# Fitting an antibody to an acidic loop and a hydrophobic patch on an HPt domain

This site poses two chemical problems at once. An acidic loop carries carboxylates that are costly to pull away from water, while the neighboring helices present leucines and a phenylalanine that suit nonpolar partners. The target was an HPt domain-containing protein from Silvanigrellales, and the binder was an antibody Fv. Every structure and outcome here was computed, and none was confirmed by experiment.

Target sequence: MIILNIKKDVPMTDNIKHINSQTIEGLKMLQEDGEPDFLADLIDTLLKTTPQKIVNIDNFLNQNDLVAASKESHSIKSSVRALGAEKLGNICQSLEDLKATNRVDDAKNIFSTLKEEYELVTKELNEIKGSLK

Starting design: VH: QVQLVQSGAEVKKPGASVKVSCKASGYTFTSYAINWVRQAPGQGLEWMGEIRPNNGKTYYDEKFQGRVTMTRDTSISTAYMELSRLRSDDTAVYYCARGGRYRYYGFQYWGQGTTVTVSS VL: DIQMTQSPSFLSASVGDRVTITCRASQSVFFFFAWYQQKPEKAPKRLIYKAFELDSGVPSRFSGSGSGTEFTLTISSLQPEDFATYYCQQGLSTPYTFGQGTKLEIK

The two are predicted to dock like this:
């Protein structure tokens, strides 16, 4: 029997928040006067690079290659946690944890959750970027 | 056609000082920090510090604090690095370097390097 | 200080090979990261900034990936001019530390 243990233990505070605001505030404090807004640049970089990694995971899962899928998931995990997307990071970790198994169907179910959470993360990051001047 | 042109090679004795110049052209000198990086023979790259030419503010690696002084002359678009109380292990090639649009992404432009030899 | 550790320190390969060099940061540097190529008697040349963006004029056989603490430089099909020493560097905070270098030599 295959039991999926999708983690819901890192909820955003009320109202479906998907980005940790303390992480964002910490990044804002690195900004120096007179320099381009680096938080906006970090958000743009993540949103530019992550879609291809998601496509790669889909392809690797269809090839039953959990090791390669895990490598892509590891890369996404690092990027999204850096911007405070803790739930998405935990989902990426769950996919990565299957690399030494043959549980491809479980990995595909986790990947579906990863895509849903990524869309919510994208929405919040765009809202944060829009609030920057 | 950003260019950084450095002063020529130097041979020094232990205990002396050396001052290397870096003349910038092809951009607004005061808009970008100048960084100094050295490389001992057969060794890797070592960041020494930076100077912001608009206000002269400097940041040094703690390893060089007290021995290094970085300055600039905005009228001739030139940065300087002076290293005092030289030791034989200060023998290295010294580079000046400048970042791109964002200071966070390393150094897009490099001088040709200045060889400093400290021999006793 | 943020320490940057490259692997391997030395790599022997043939023209046409695909090679991968890795760099690990002691703490997250986000995307504040660059790769350099250095040939003997020459200044370093930045190849890649922001972990994956190629500098102007850098051949497309070079690619970078990663973020946070692990970064990879890949050369998809080695050319004779690619035999050099490669350095990574973090740009998050001073001192802007470099990796120790990876020397890539002809097999």
């Amino acid at each position: 029997m295959i039991i999926l243990n999708i983690k819901k233990d890192v909820p955003m505070t009320d109202n479906i928040k998907h980005i940790n605001s303390q992480t964002i505030e910490g990044l804002k404090m690195l900004q120096e006067d007179g320099e381009p807004d680096f938080l906006a640049d970090l958000i743009d970089t993540l949103l530019k690079t992550t879609p291809q990694k998601i496509v790669n995971i889909d392809n690797f899962l269809n090839q039953n290659d959990l090791v390669a899928a895990s490598k892509e998931s590891h890369s996404i995990k690092s990027s999204v946690r850096a911007l405070g997307a803790e739930k998405l990071g935990n989902i990426c970790q769950s996919l990565e944890d299957l690399k030494a198994t043959n549980r491809v169907d479980d990995a595909k179910n986790i990947f579906s959750t990863l895509k849903e959470e990524y869309e919510l993360v994208t929405k919040e990051l765009n809202e944060i970027k829009g609030s920057l001047k | 056609q950003v260019q950084l042109v450095q002063s020529g090679a130097e041979v020094k004795k232990p205990g002396a000082s050396v001052k290397v110049s870096c003349k910038a052209s092809g951009y607004t000198f005061t808009s970008y920090a100048i960084n100094w990086v050295r490389q001992a023979p057969g060794q890797g790259l070592e960041w020494m510090g930076e100077i912001r030419p608009n206000n002269g503010k400097t940041y040094y690696d703690e390893k060089f604090q007290g021995r290094v002084t970085m300055t600039r002359d905005t009228s001739i678009s030139t940065a300087y690095m002076e290293l005092s109380r030289l030791r034989s292990d200060d023998t290295a090639v010294y580079y000046c370097a400048r970042g791109g649009r964002y200071r966070y992404y390393g150094f897009q432009y490099w001088g040709q390097g200045t060889t400093v030899t400290v021999s006793s | 200080d943020i320490q940057m550790t490259q692997s391997p320190s030395f790599l022997s390969a043939s023209v046409g090979d695909r090679v991968t060099i890795t760099c690990r940061a002691s703490q997250s540097v986000f995307f504040f990261f660059a790769w350099y190529q250095q040939k003997p008697e020459k200044a370093p040349k930045r190849l890649i900034y922001k972990a994956f963006e190629l500098d102007s004029g850098v051949p497309s056989r070079f690619s970078g990936s990663g973020s946070g603490t692990e970064f990879t430089l890949t050369i998809s099909s080695l050319q004779p001019e690619d035999f050099a020493t490669y350095y990574c560097q973090q740009g998050l905070s001073t001192p802007y530390t470099f990796g120790q270098g990876t020397k890539l030599e002809i097999k």

Numbering runs sequentially along each chain and follows no antibody scheme. Binder residues are marked heavy or light, and all others belong to the target. Each round edited the template, meaning the best design so far.

In the starting model, heavy R52 and R103 formed salt bridges with the acidic loop, while heavy Y105 and light K50 engaged target D41. Light F30, F31, F32 and F52 lay against the helices.

## Round 1

A first look at heavy Y102H + light F52H + light L92I predicted weaker binding. Heavy Y102 had rested on target P36 and D41, light F52 had covered target T45, K48 and T49, and light L92 had grazed target L30. Smaller, more polar histidines may have covered those surfaces less well, but the variant could not be placed reliably. The starting design remained the template.

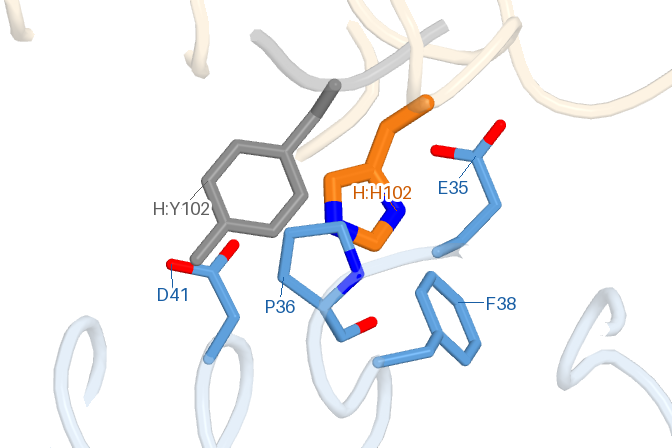
Heavy Y102H near target E35, P36, F38 and D41, with the old side chain gray, the new one orange and target residues blue. Dashes in these pictures mark polar contacts in a single prediction; the text follows the consensus of the predictions, so the two can differ.

## Round 2

One edit was made, heavy Y104R, and predicted binding improved. The tyrosine, in CDR-H3, had hydrogen-bonded to the backbone of target L30 and leaned on F38. Arginine kept the hydrogen bond and traded the packing for a salt bridge with E32, so a positive charge beside the acidic loop plausibly explained the gain. Nearby, heavy R101 picked up contact with target P36, and heavy R103 gained a backbone hydrogen bond to target E35. This variant became the template.

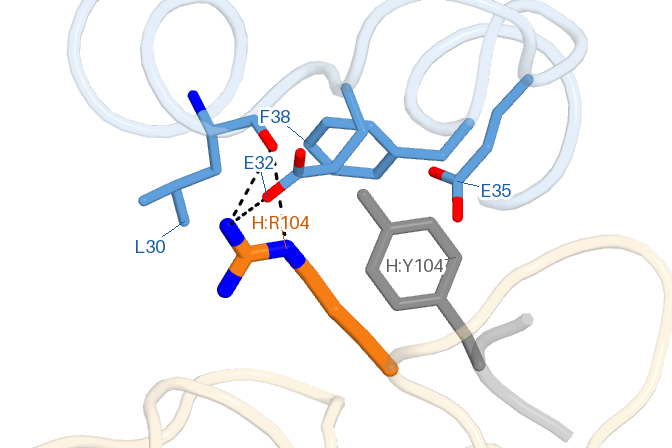
Heavy Y104R with target L30, E32, E35 and F38.

## Round 3

The heavy Y102S + R103Y + R104F + Y105T variant was expected to lose much of its affinity. It removed two salt bridges to target E32, along with two tyrosines that met D41. No dependable pose emerged, and the damage could not be assigned to any one edit. The template stood.

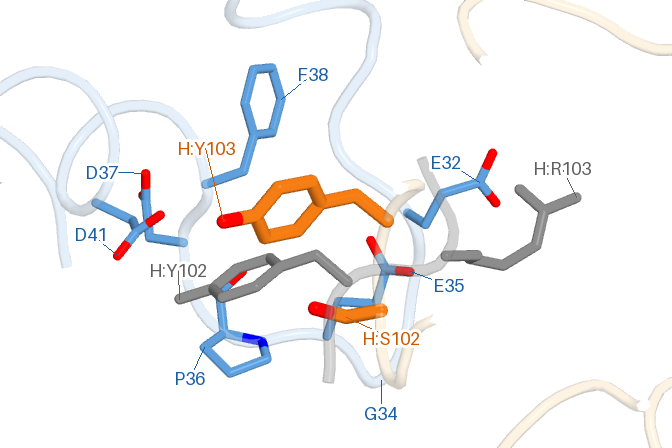
Heavy Y102S and R103Y laid onto the earlier pose, near target E32, E35, P36 and D41.

## Round 4

For heavy Y105G + light F32R + light F52M + light L92Y, the computed change in binding was a large decrease. Light F32 had sat against target L30 and F38, with light L92 also on target L30. Putting a charge into that hydrophobic patch was probably costly, as losing the heavy Y105 ring may have been. The new contacts were uncertain, and the edits were dropped.

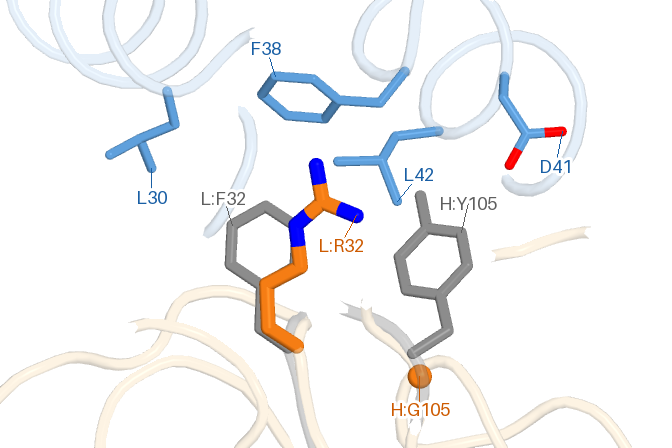
Light F32R and heavy Y105G laid onto the earlier pose, with target L30, F38, D41 and L42.

## Round 5

Modelling of heavy R52Y + heavy R101N + heavy Y102D + light F30P gave severely impaired binding. The old residues had paired with target E32 and touched L27, P36, F38 and D41. Removing two positive charges and adding an aspartate near D41 likely made the binder a poor match for this acidic surface, while proline may have distorted CDR-L1. No trustworthy pose distinguished these explanations, and the template was kept.

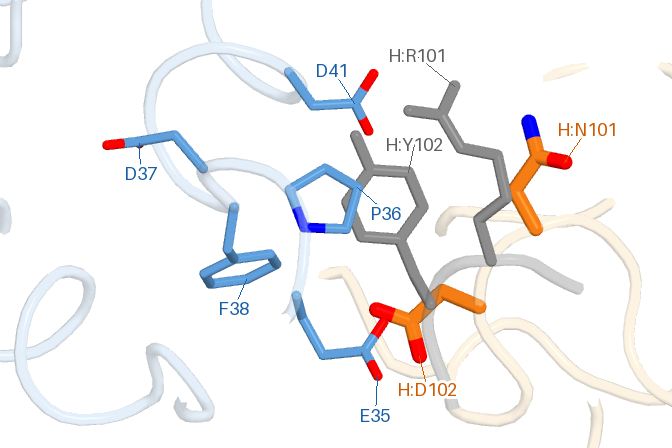
Heavy Y102D and R101N beside target E35, P36, D37, F38 and D41.

## Round 6

Calculations indicated that heavy R101G + heavy R103E + light E53D strongly disfavored complex formation. Heavy R101 had touched target P36, and heavy R103 had engaged target E32 and E35, whereas light E53 only brushed the target. The variant's placement was unresolved, but repulsion between the new glutamate and the acidic loop was a reasonable suspect. Nothing was carried forward.

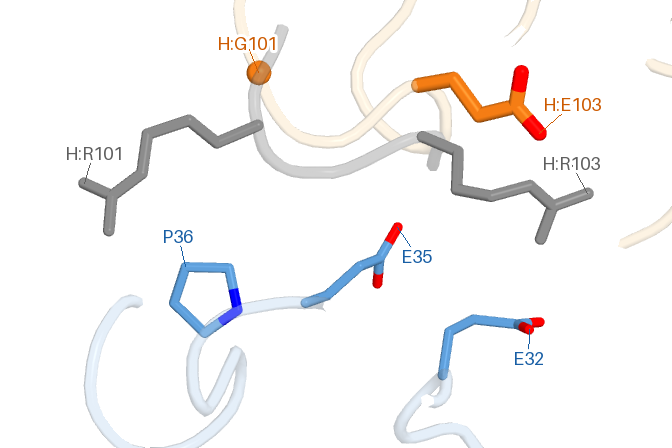
Heavy R103E and R101G laid onto the earlier pose, with target E32, E35 and P36.

## Round 7

An assessment of heavy Y102L + R103I + Y105H predicted that it would hurt binding. These positions had supplied packing around target P36 and F38, a salt bridge to E32 and a hydrogen bond to D41. Leucine and isoleucine offer neither flat rings nor polar groups, which may have mattered here, although their contacts could not be established. The template was unchanged.

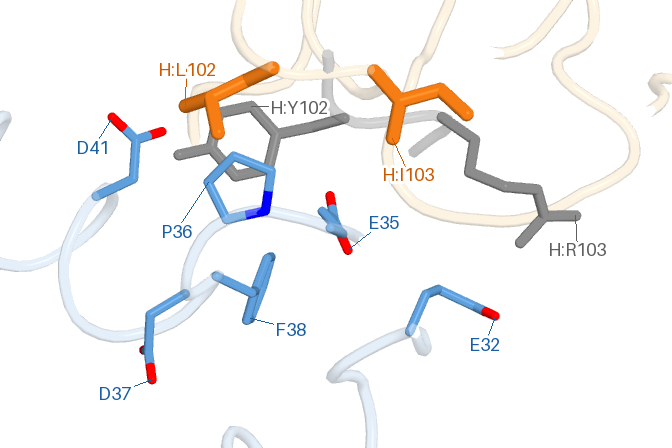
Heavy Y102L and R103I near target E32, E35, P36, F38 and D41.

## Round 8

The binder received heavy R52L + heavy Y102N + heavy R104G + light E53L, and predicted binding declined steeply. Two partners of target E32 disappeared, together with the ring over P36 and F38. Glycine may also have loosened CDR-H3. The model settled on no convincing arrangement, and the variant was set aside.

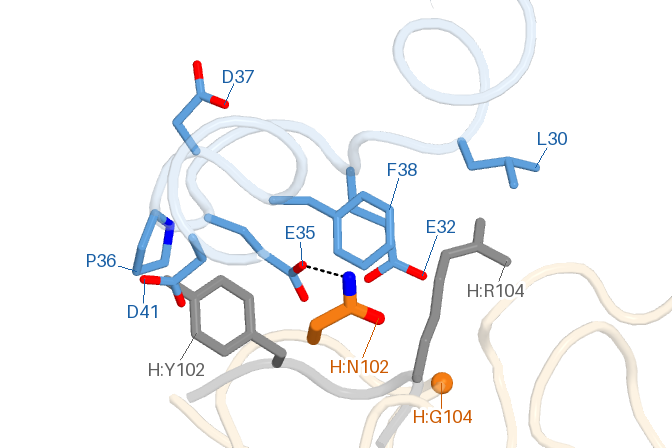
Heavy Y102N and R104G near target L30, E32, P36, F38 and D41.

## Round 9

The heavy R52N + heavy Y105F + light F30W + light F31S variant was predicted to have far lower affinity. It gave up a salt bridge to target E32 and the hydroxyl that bonded to D41. Serine could hardly have filled the space light F31 occupied against target L42, S79, A82 and L83, and tryptophan may have crowded L27. Without a reliable pose these remained guesses, and the template stayed.

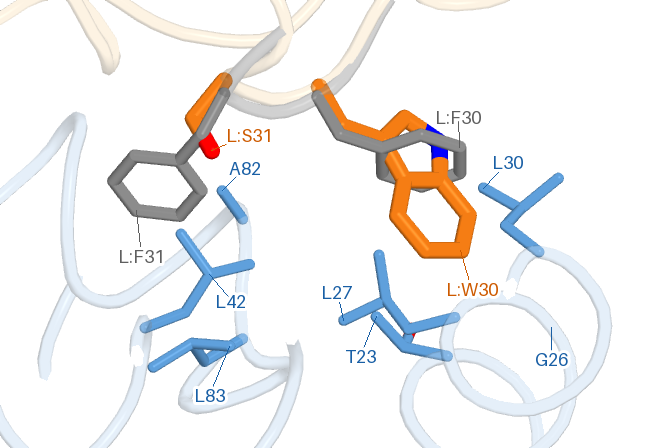
Light F30W and F31S laid onto the earlier pose, near target L27, L30, L42, A82 and L83.

## Round 10

For heavy R103Y + light F30N + light F31V, the computed change in binding was an increase. Light F30 had leaned on target L27, whereas the asparagine lay against A82 and hydrogen-bonded to its backbone. Light V31 kept only target L42 from the phenylalanine's wider footprint. Heavy Y103 stayed against target E35, but lacked the arginine's backbone bond to it and the salt bridge to E32.

A well-placed hydrogen bond in CDR-L1 may have outweighed the lost contacts, although this round did not separate the edits. All three entered the template.

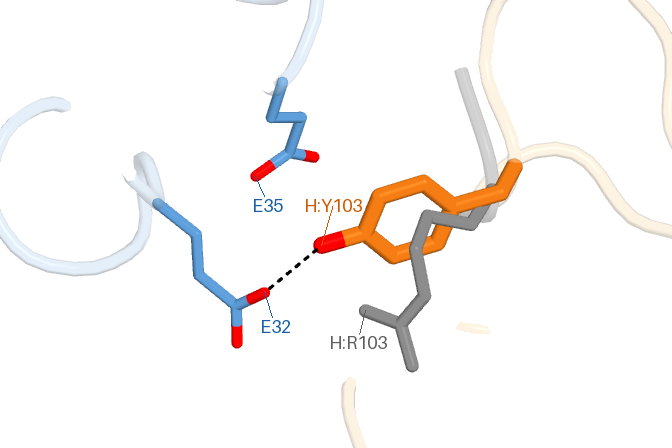
Heavy R103Y with target E32 and E35.

## Round 11

Modelling of heavy Q108G returned greatly impaired binding. The glutamine had made no consistent contact with the target and the variant had no clear pose, so contacts did not explain the result. Glycine may have destabilized the base of CDR-H3. The glutamine was retained.

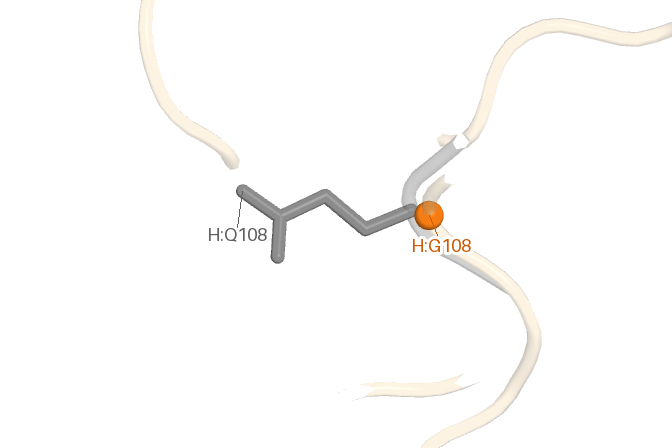
Heavy Q108G, with no target residue near enough to be drawn.

## Round 12

Calculations showed heavy Y102I + heavy R104F + light N30L to be highly unfavorable for the complex. Heavy R104 and light N30 had hydrogen-bonded to the target backbone at L30 and A82, respectively, and neither replacement side chain could do so. Losing those bonds and the heavy Y102 ring probably weakened both chains' hold, though the new geometry was uncertain. The edits were discarded.

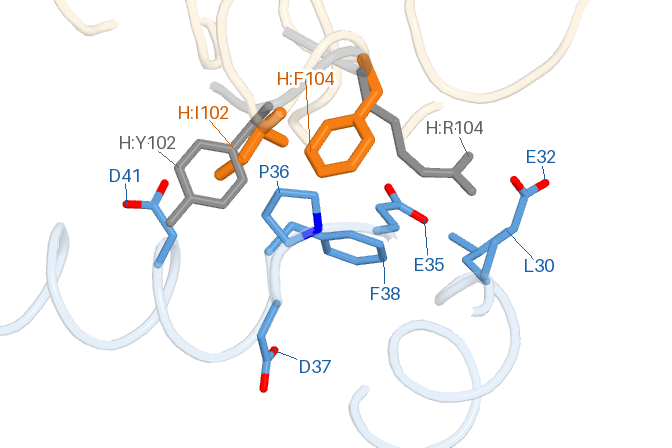
Heavy Y102I and R104F laid onto the earlier pose, near target L30, E32, P36, F38 and D41.

## Round 13

The heavy R101F + R104N + Y105N variant was expected to suffer a large loss of affinity. The original residues had contacted target P36, L30 and D41, respectively. Asparagine can donate hydrogen bonds but may have been too short to reach the same partners, and two positive charges were lost beside the acidic loop. No firm pose was found, and the template held.

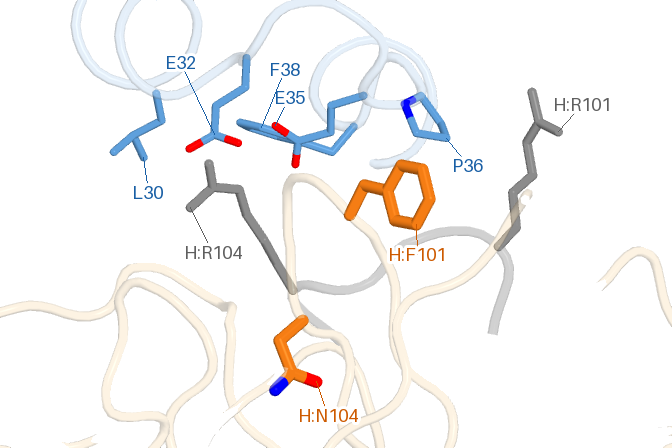
Heavy R101F and R104N laid onto the earlier pose, with target L30, E32, E35, P36 and F38.

## Round 14

A check of heavy Y103R + light N30F + light V31I predicted poorer binding. The restored arginine regained its salt bridge with target E32 and its backbone bond to E35, and the isoleucine reached A82 as well as L42. The phenylalanine, however, lost the hydrogen bond to A82 and found no lasting contact. That loss may have outweighed the gains, and the round 10 design remained the template.

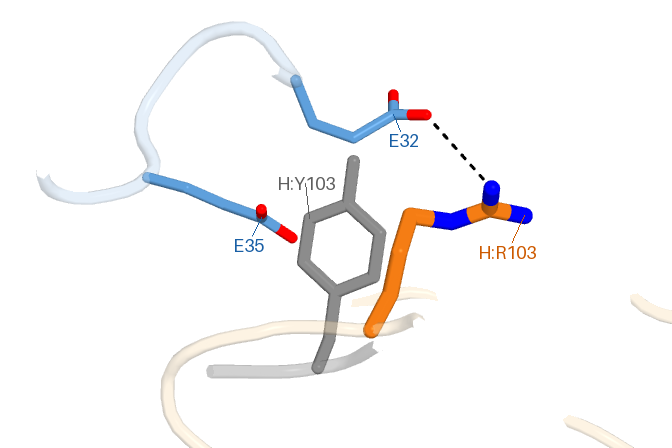
Heavy Y103R with target E32 and E35.

## Round 15

The edits heavy N54S + heavy G99T + light V29I + light T94L were made, and predicted binding improved greatly. None of these positions held a steady contact with the target before or after. Elsewhere, heavy Y103 gained a hydrogen bond to the backbone of target G34, and light F52 shifted from target S79 to T45. Light E53 left target T45, and heavy Y105 lost its bond to target D41.

These shifts did not readily explain so large a gain. The edits may have helped support the binding loops in a suitable shape, but none could be credited alone. All four joined the template.

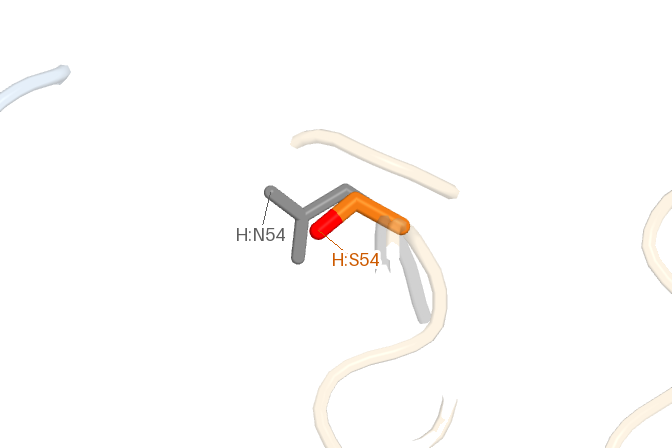
Heavy N54S, with the old binder laid onto the new pose and no target residue near enough to be drawn.

## Round 16

Calculations indicated that light N30F strongly disfavored binding. Phenylalanine rested on target L27 and gave up the asparagine's packing and hydrogen bond at A82. Heavy Y103 also lost its bond to target G34, and light S67 lost its packing against target S78. This lone edit isolated the asparagine's advantage and suggested that it helped position the wider interface, consistent with rounds 10 and 14. The template kept light N30.

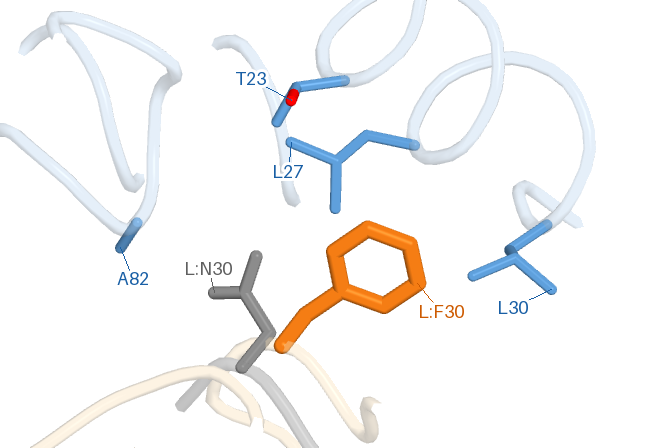
Light N30F with target T23, L27, L30 and A82.

## The final design and what this target wants

The best design was the round 15 template, predicted to bind far better than the start. It carried heavy N54S + G99T + R103Y + Y104R and light V29I + F30N + F31V + T94L.

Final design: VH: QVQLVQSGAEVKKPGASVKVSCKASGYTFTSYAINWVRQAPGQGLEWMGEIRPSNGKTYYDEKFQGRVTMTRDTSISTAYMELSRLRSDDTAVYYCARTGRYYRYGFQYWGQGTTVTVSS VL: DIQMTQSPSFLSASVGDRVTITCRASQSINVFFAWYQQKPEKAPKRLIYKAFELDSGVPSRFSGSGSGTEFTLTISSLQPEDFATYYCQQGLSLPYTFGQGTKLEIK

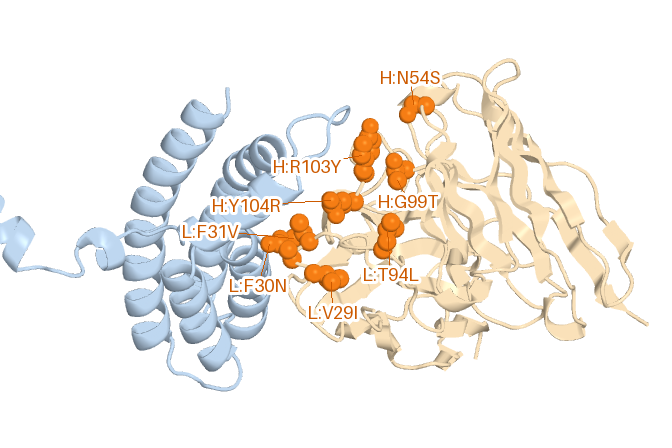
The whole final complex, with the target pale blue, the binder pale orange and side chains that differ from the start as orange spheres.

At the acidic loop, the predictions favored a mix of arginines and tyrosines in CDR-H3. Heavy R104, supported by a single-edit comparison, reached both target E32 and the backbone of L30. Heavy R101 and Y102 covered target P36, with the tyrosine extending to F38 and D41, while heavy Y103 met target E32, G34 and E35.

On the helices, they favored hydrophobic contact accompanied by specific polar bonds. Light V31, F32 and L92 together covered target L27, L30, F38 and L42, and light F52 met target T45. Light K50 paired with target D41, while light N30 and S67 bonded to the target backbone at A82 and S78. The four round 15 edits were favored as a group despite making no steady contact.

The predictions argued most directly against phenylalanine at light 30 and glycine at heavy 108. On evidence from combined edits only, they also discouraged acidic residues facing the acidic loop, a charge at light 32, and replacing heavy Y102, R104 or Y105.